Improving a nanobody against gluconokinase

The target is a gluconokinase from Pseudomonadota, an enzyme that phosphorylates gluconate. The site lies across several helices, strands and loops, mixing charged side chains with aromatic and aliphatic ones. The binder is a 119-residue nanobody, numbered sequentially along its chain rather than by an antibody scheme. Every structure and binding outcome here is computed, not measured.

Target sequence: MIVIIMGVAGSGKTTIGKQLAARLGCGFSDADEFHSEANKQKMARGIALDDEDRQPWLEAMRDAIKAQRKQGHDWVFACSALKRRYRQLLSGGDEQVMWVYLDGSEDLLLERLTKRAGHFFDPRLLRSQLQTLEAPREDEAIRVDITPSPEEIVETLMKRLSRAEASG

Starting nanobody: QVKLQESGGGLVQPGESLTLSCAVSVRIGSLDLVGWYRQAPGKQREMVASITSDGSTEYLDSVKGRFTVSRDNTKNTVKLQMNSLKPEDTAIYYCNAYLDTWNDFEEYWGQGTQVTVSS

This is the structural model for those sequences.
Amino acid sequence: MIVIIMGVAGSGKTTIGKQLAARLGCGFSDADEFHSEANKQKMARGIALDDEDRQPWLEAMRDAIKAQRKQGHDWVFACSALKRRYRQLLSGGDEQVMWVYLDGSEDLLLERLTKRAGHFFDPRLLRSQLQTLEAPREDEAIRVDITPSPEEIVETLMKRLSRAEASG
Amino acid sequence: QVKLQESGGGLVQPGESLTLSCAVSVRIGSLDLVGWYRQAPGKQREMVASITSDGSTEYLDSVKGRFTVSRDNTKNTVKLQMNSLKPEDTAIYYCNAYLDTWNDFEEYWGQGTQVTVSS
């Protein structure tokens, strides 16, 4: 079972992903681990990254997903994956990849980002991600409201993922 | 990793001007938001001014019209021009930046520079 947890910054992807991986008895990978050396160099030189630069990042993560599937491992990945075409690339046409969408209101997300930062968090950063977000359809992902505690969300996911695996 | 280094702080009299500068170890255009915070003794750190990669600026209400944030892509710096300084502007001023990693935001701080406006 490969699970990809998606959502905007502040939705709890890493917290939920780590707890879910622990409950599944499997590994966890964060998308930040997959930035290419070329992307790191462009950022170091102040060159804005574009969709062509995003491709190597997404391909590195897709290859990691394929590697875990080939080995028969369960694995949890956390990735914002805000656009449908990013999600399609990461799945690589494999319908057995399970998507989880952590869904929160702008106000809740901003509150969490402000608390995480420990100071004023500029809402323009969050709004930019929300404007980019192409929310998955109900048939693309298990949508989970982030208002409950992380533990409650993970319990819900354990039930939903077990049901989805049995159906498919 | 992004590194930020402030300069230009000092002691001034009320009504005088200062320019703070923040040297950025990466090209400033790769940062989604850069700006300035300040913290006076016994007070919470507050946003003073910020500028997005596309040039949109925001200011703390009490500094609007007196302070100007800008960036210099040639020198790879962000600047805060502070005019008509008041004793209330006395604080440590910190350069701050955010980088969108496409998965989350990374936040960076400078070590701060003291601005003191004599009372």
């Amino acid at each position: 079972m490969i699970v990809i947890i998606m959502g905007v910054a502040g939705s709890g992807k890493t917290t939920i992903g780590k707890q879910l991986a622990a409950r599944l008895g499997c590994g966890f990978s964060d998308a930040d681990e997959f930035h290419s050396e070329a992307n790191k160099q462009k950022m170091a030189r102040g060159i804005a990254l574009d969709d062509e630069d995003r491709q190597p990042w997404l391909e590195a993560m897709r290859d990691a997903i394929k590697a875990q599937r080939k080995q028969g491992h369960d694995w949890v990945f956390a990735c914002s994956a805000l656009k449908r075409r990013y999600r399609q690339l990461l799945s690589g046409g494999d319908e057995q990849v399970m998507w989880v969408y952590l869904d929160g209101s702008e106000d809740l997300l901003l509150e969490r980002l402000t608390k995480r930062a420990g100071h004023f968090f500029d809402p323009r950063l969050l709004r930019s991600q929300l404007q980019t977000l192409e929310a998955p359809r109900e048939d693309e992902a298990i949508r989970v409201d982030i208002t409950p505690s992380p533990e409650e969300i993970v319990e819900t996911l354990m039930k939903r993922l077990s049901r989805a695996e049995a159906s498919g | 990793q992004v590194k930020l280094q402030e300069s230009g702080g000092g002691l001034v009299q009320p009504g005088e001007s200062l320019t703070l500068s923040c040297a950025v170890s990466v090209r400033i255009g790769s940062l989604d938001l850069v700006g300035w915070y300040r913290q006076a003794p016994g007070k919470q750190r507050e946003m003073v001014a910020s500028i997005t990669s596309d040039g949109s600026t925001e200011y703390l209400d009490s500094v609007k019209g007196r302070f100007t944030v800008s960036r210099d892509n040639t020198k790879n710096t962000v600047k805060l021009q502070m005019n008509s300084l008041k004793p209330e502007d006395t604080a440590i001023y910190y350069c701050n930046a955010y980088l969108d990693t496409w998965n989350d935001f990374e936040e960076y701080w400078g070590q701060g520079t003291q601005v003191t406006v004599s009372s």

Each candidate makes one or more replacements in the incumbent, the best design so far, and is compared with it. Replacements always refer to the nanobody.

The first candidate, L33G + D100S + T101N + N103D, is predicted to destabilize the complex severely. In the starting design, L33 of CDR1 rests against target D122 and L125, while CDR3 residues T101 and N103 hydrogen bond to target D32 and D30, respectively. The candidate yields no reliable pose, so its contacts cannot be read, and no single replacement can be blamed.

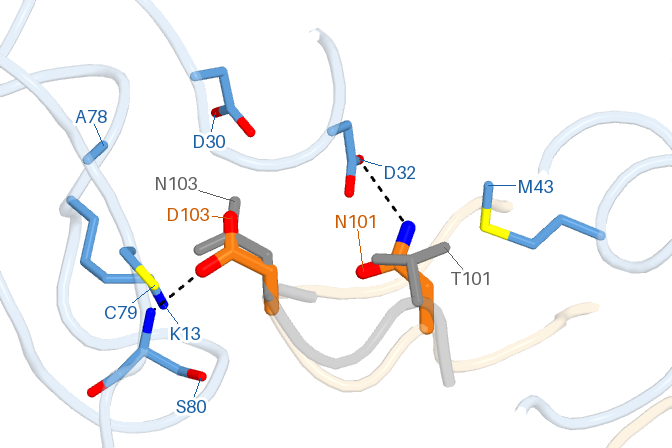
N103D and T101N near target K13, D30, D32 and S80, with old side chains gray, new ones orange and target residues blue. Each close-up shows one of several predicted models, with close polar atoms joined by dashes; the text counts only contacts that most of the models share.

T57E, in CDR2, leaves predicted affinity essentially unchanged. Threonine and glutamate both only graze target R124, so the added negative charge forms no salt bridge. The starting design remains the incumbent.

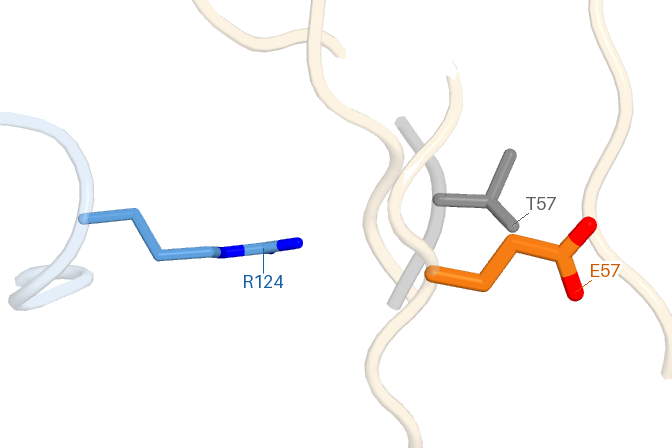
T57E beside target R124.

With W102G, in CDR3, the modelled interface improves, and this candidate becomes the incumbent. The tryptophan lay against target H35, L49, D53, R54 and W57. Glycine gives up that packing but keeps the backbone hydrogen bond to target S80. Contacts alone do not explain the gain; perhaps the large ring fits only at a cost in strain or buried polar groups.

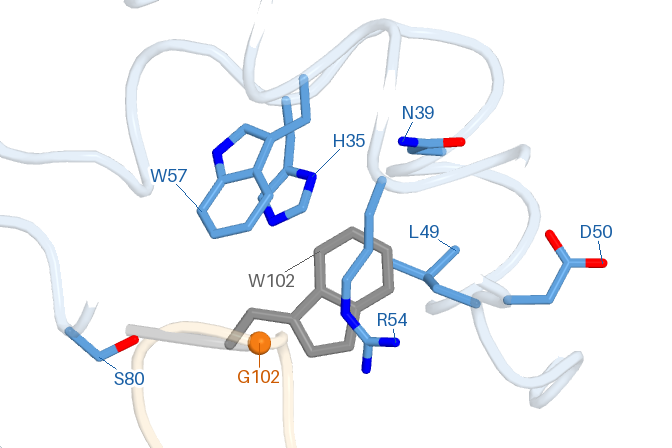
W102G among target H35, L49, R54, W57 and S80.

S56D makes no appreciable difference to predicted affinity and is not kept. This CDR2 position retains its backbone hydrogen bond to target R124, and its side-chain hydrogen bond becomes a salt bridge. A charge pair need not outperform a neutral bond, since both charges must shed some water.

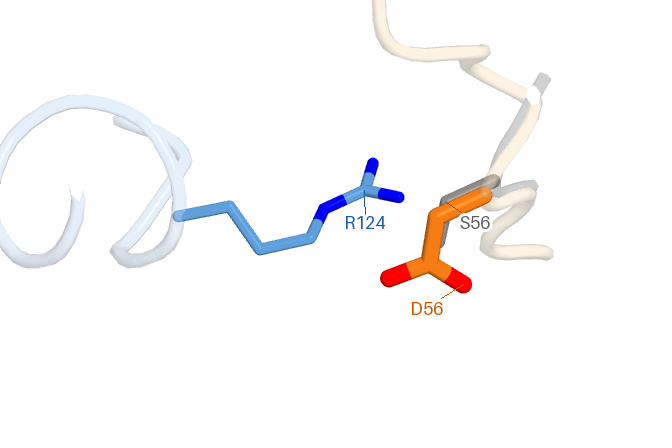
S56D beside target R124.

S30W + T57E + N103Y + F105W brings a large predicted loss. In CDR1, W30 lacks the serine's hydrogen bonds to the backbone of target G46 and A48. Y103 loses those to target D30 and S80, keeping only packing on target D32. W105 reaches further, to target L113 and L126, yet the set fails, possibly because bulky rings displace well-placed polar groups.

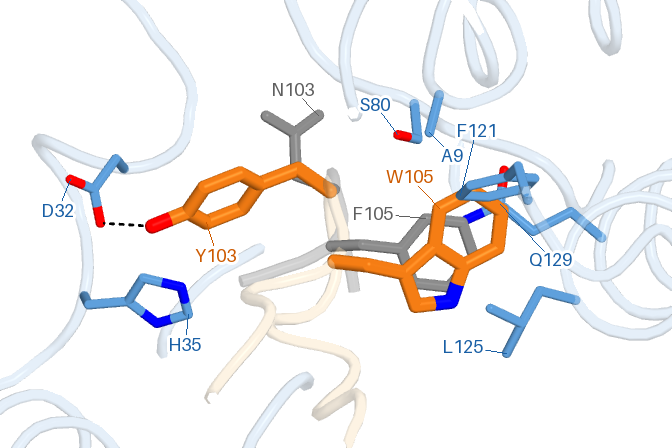
N103Y and F105W with target A9, D32, S80, F121 and L125.

D32Y + L33A + G102W + N103D is expected to reduce affinity. The nanobody's Y32 gains a hydrogen bond to the backbone of target R124, and W102 recovers its old packing, but A33 scarcely reaches target L125. D103 also sets a negative charge near target D30 and D32. That repulsion is a plausible cost, though it is not tested separately.

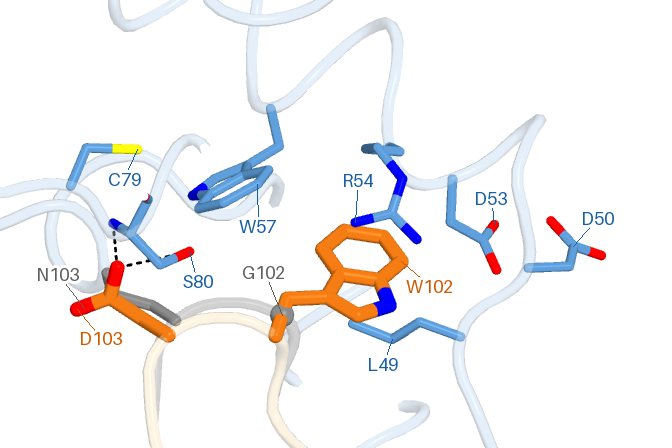
N103D and G102W with target D53, R54, W57, C79 and S80.

For D32E alone, predicted affinity falls. The nanobody's aspartate hardly meets target L125, whereas the longer glutamate packs against it. Pressing a charged side chain onto a hydrophobic one may cost more than the contact returns.

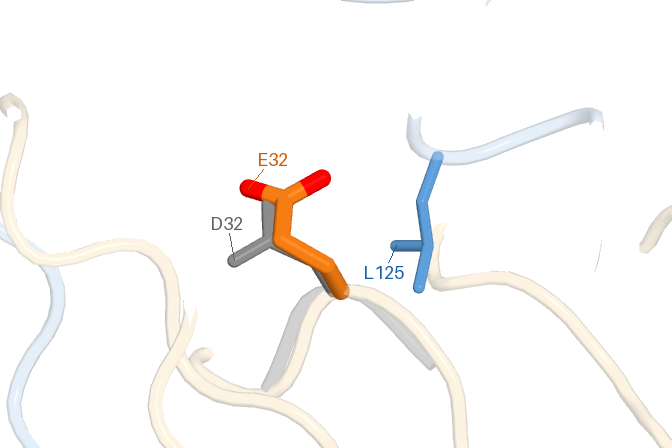
Nanobody D32E beside target L125.

S30L + S53R + S56D + E58D is predicted to stabilize the complex and takes over as incumbent. L30 trades backbone-directed hydrogen bonds for packing on target M43, A48 and L49, a largely hydrophobic surface suited to leucine. In CDR2, R53 has no persistent partner, D56 forms its salt bridge with target R124, and D58 leaves that arginine to sit near the like-charged target D122. Nearby in the interface, N103 adds hydrogen bonds to target D32 and S80. S56D was neutral alone, but the credit cannot be divided further.

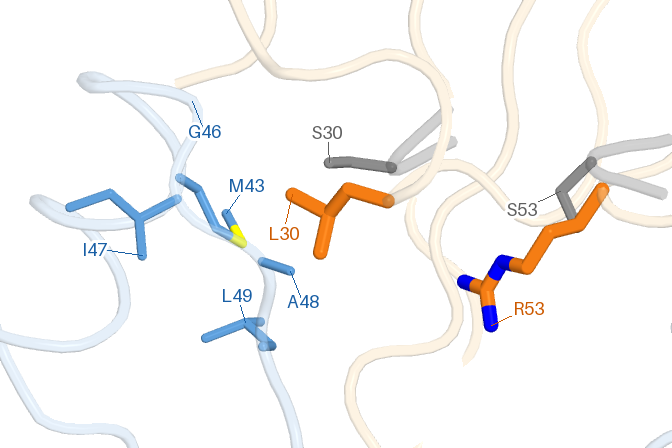
S30L and S53R with target M43, I47, A48 and L49.

The modelled interface deteriorates sharply with L33A + D56S + G102W + E107T. A33 loses most of the leucine's packing, S56 exchanges the salt bridge for a hydrogen bond, and T107 in CDR3 drops the glutamate's hydrogen bond to target H119. W102 again packs widely, while N103 loses bonds to target D32 and S80. Several separate anchors appear to weaken together.

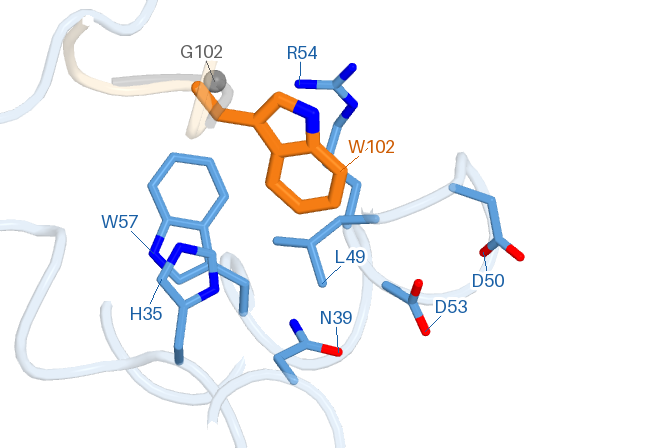
G102W among target H35, L49, D50, D53, R54 and W57.

V26I + R27T + S50Y + D56E is expected to reduce affinity greatly. In CDR1, I26 and T27 only brush target M43 and G46. In CDR2, Y50 packs against target F120, D122 and R124, while E56 keeps the salt bridge to R124 but loses the backbone bond. Framework Y37 also loses its hold on target H119 and F120, suggesting that the new ring may crowd this area.

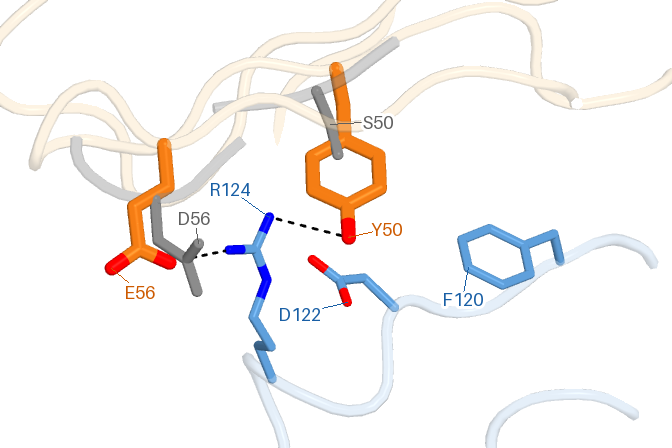
S50Y and D56E with target F120, D122 and R124.

R27K is neutral for predicted affinity, so the incumbent stands. Lysine keeps the positive charge and the contact with target G46, but not the arginine's hydrogen bond to that backbone. This bond seems dispensable.

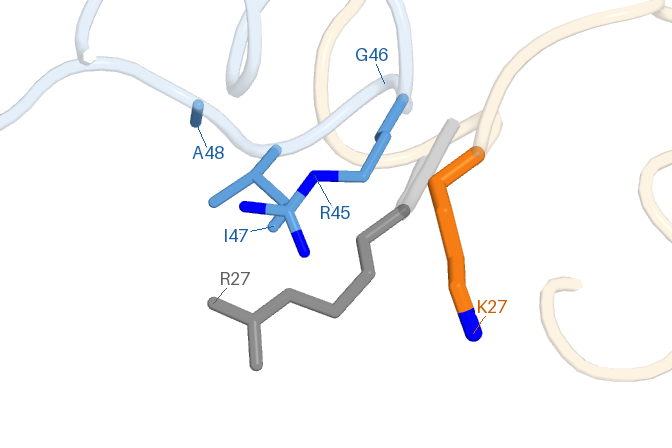
R27K near target R45, G46, I47 and A48.

N103L likewise produces neither a predicted gain nor a loss, and is set aside. The asparagine's side-chain hydrogen bonds to target D30, D32 and S80 disappear. Leucine instead packs on target K13, D30, D32 and A78, with backbone bonds to K13 and S80. A neutral residue of similar size can apparently substitute packing for polar bonds here.

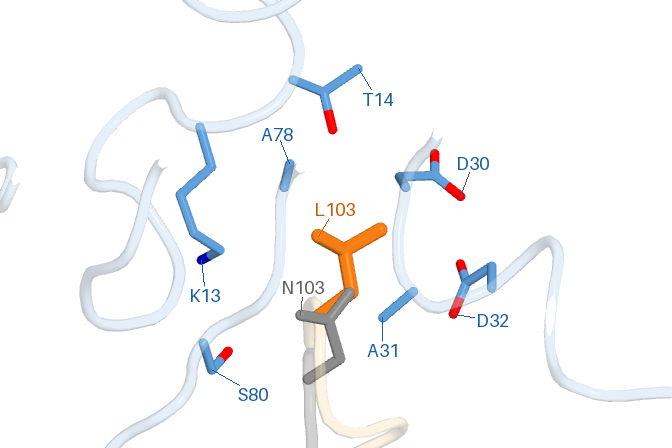
N103L among target K13, D30, D32, A78 and S80.

Predicted affinity rises with L99K, in CDR3, making this the new incumbent. Leucine packed on target M43, whereas lysine has no lasting contact. The new interactions are in CDR1: R27 forms a salt bridge with target D50, and L30 moves from target A48 onto D50 and E52. The benefit therefore seems indirect, perhaps through a rearrangement that brings the acidic target loop against the nanobody.

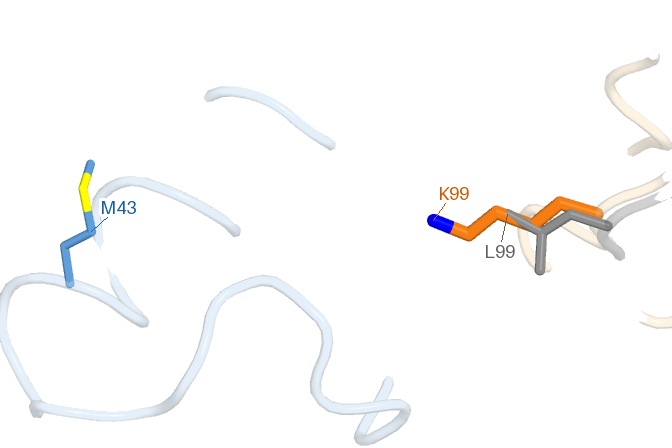
L99K near target M43.

Y98S, also in CDR3, leaves the modelled interface about as good as before and is not adopted. Tyrosine packs on target F121 and L125, while serine only skims L125. The contacts do not reveal why losing this ring costs so little.

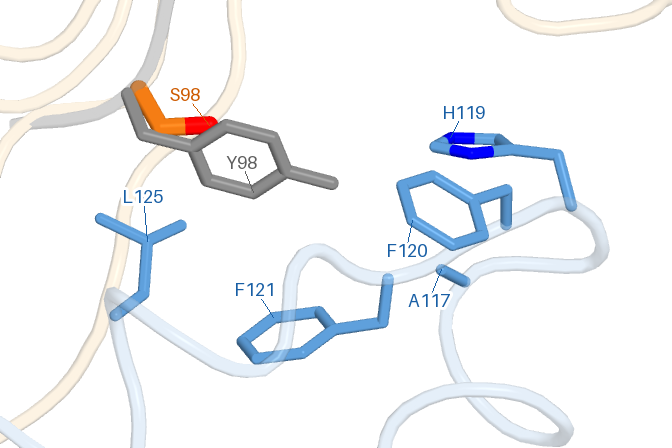
Y98S with target H119, F120, F121 and L125.

L30S + L33A + D56S + K99L gives a steep predicted loss. The pose shifts: S30 lies against target I47, A33 loses target D122, and L99 returns to target M43. Salt bridges vanish between nanobody R27 and target D50, R53 and target E52, D56 and target R124, and D100 and target R54. This broad loss of charge pairing probably contributes, though no replacement is isolated.

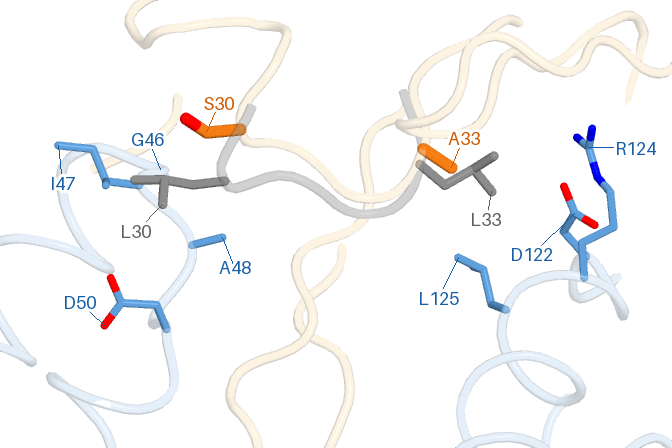
L30S and L33A with target I47, D50, D122 and L125.

G102W on its own is predicted to destabilize the complex. Glycine only lightly touches target R54, W57 and S80, while tryptophan packs extensively from target H35 to W57. Meanwhile, R27 loses its salt bridge to target D50, and L30 leaves D50 and E52. The ring may interfere with the placement of that loop, although glycine was already preferred before those contacts appeared.

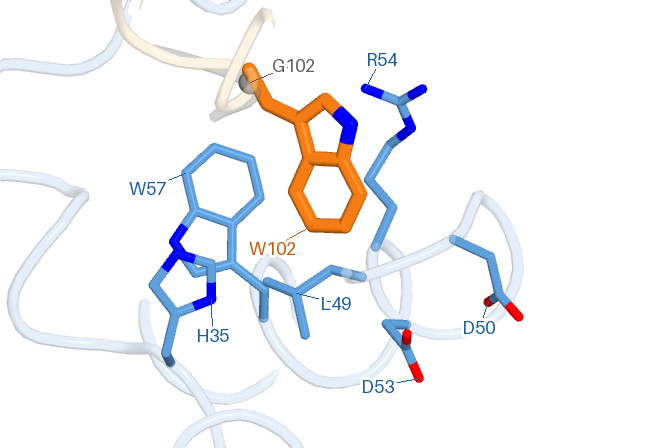
G102W among target H35, L49, D50, R54 and W57.

With S50R, predicted affinity falls dramatically. The serine hydrogen bonds to target R124. Arginine gains a salt bridge with target D122 and packs on F120, but it also puts a positive charge beside R124, and nanobody D56 loses both its backbone bond and its salt bridge to that residue. As with tyrosine earlier, a large side chain here seems to disrupt its neighbours' contacts.

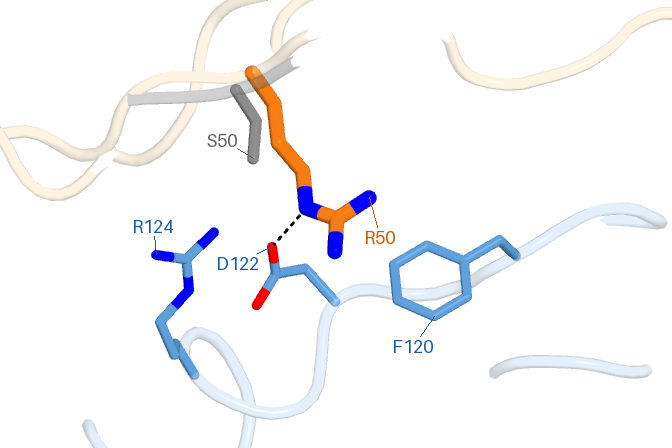
S50R with target F120, D122 and R124.

The best design overall carries S30L + S53R + S56D + E58D + L99K + W102G. Its interface is confidently modelled, and it shows a large predicted gain over the start.

Final nanobody: QVKLQESGGGLVQPGESLTLSCAVSVRIGLLDLVGWYRQAPGKQREMVASITRDGDTDYLDSVKGRFTVSRDNTKNTVKLQMNSLKPEDTAIYYCNAYKDTGNDFEEYWGQGTQVTVSS

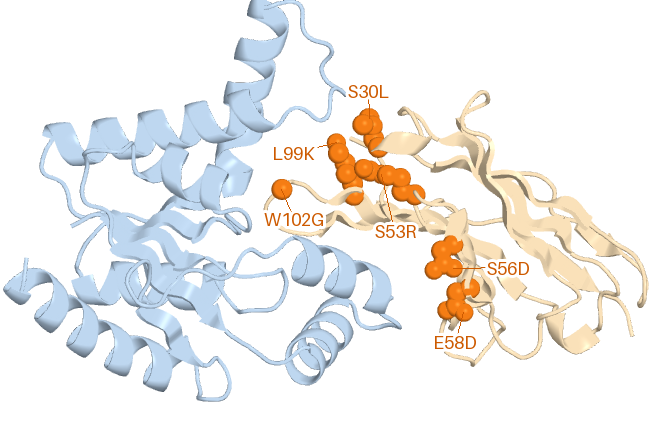
The final complex, with the target pale blue, the nanobody pale orange and side chains that differ from the start as orange spheres.

The predictions favor a binder that grips two regions of this target. Along target H119 to L125, nanobody Y37, M47, W109, L33 and F105 supply hydrophobic and aromatic packing, and E107 bonds to H119. Every candidate that shrinks L33 fares worse, though always alongside other replacements. Target R124 is best met by a small serine at position 50 and aspartate or serine at 56.

In the other region, CDR3 reaches target K13, D30, D32 and S80. The models favor glycine over tryptophan at 102 and a neutral, medium-sized residue, asparagine or leucine, at 103. Lysine is preferred to leucine at 99, and the best design has complementary charges around the site: R27 and R53 for target D50 and E52, D100 and D104 for target R54 and R116.

The predictions argue against bulk or positive charge at nanobody position 50, tryptophan at 102 and glutamate at 32, and less firmly against aspartate or tyrosine at 103. On this target, a side chain that makes more contacts often gives a poorer modelled complex.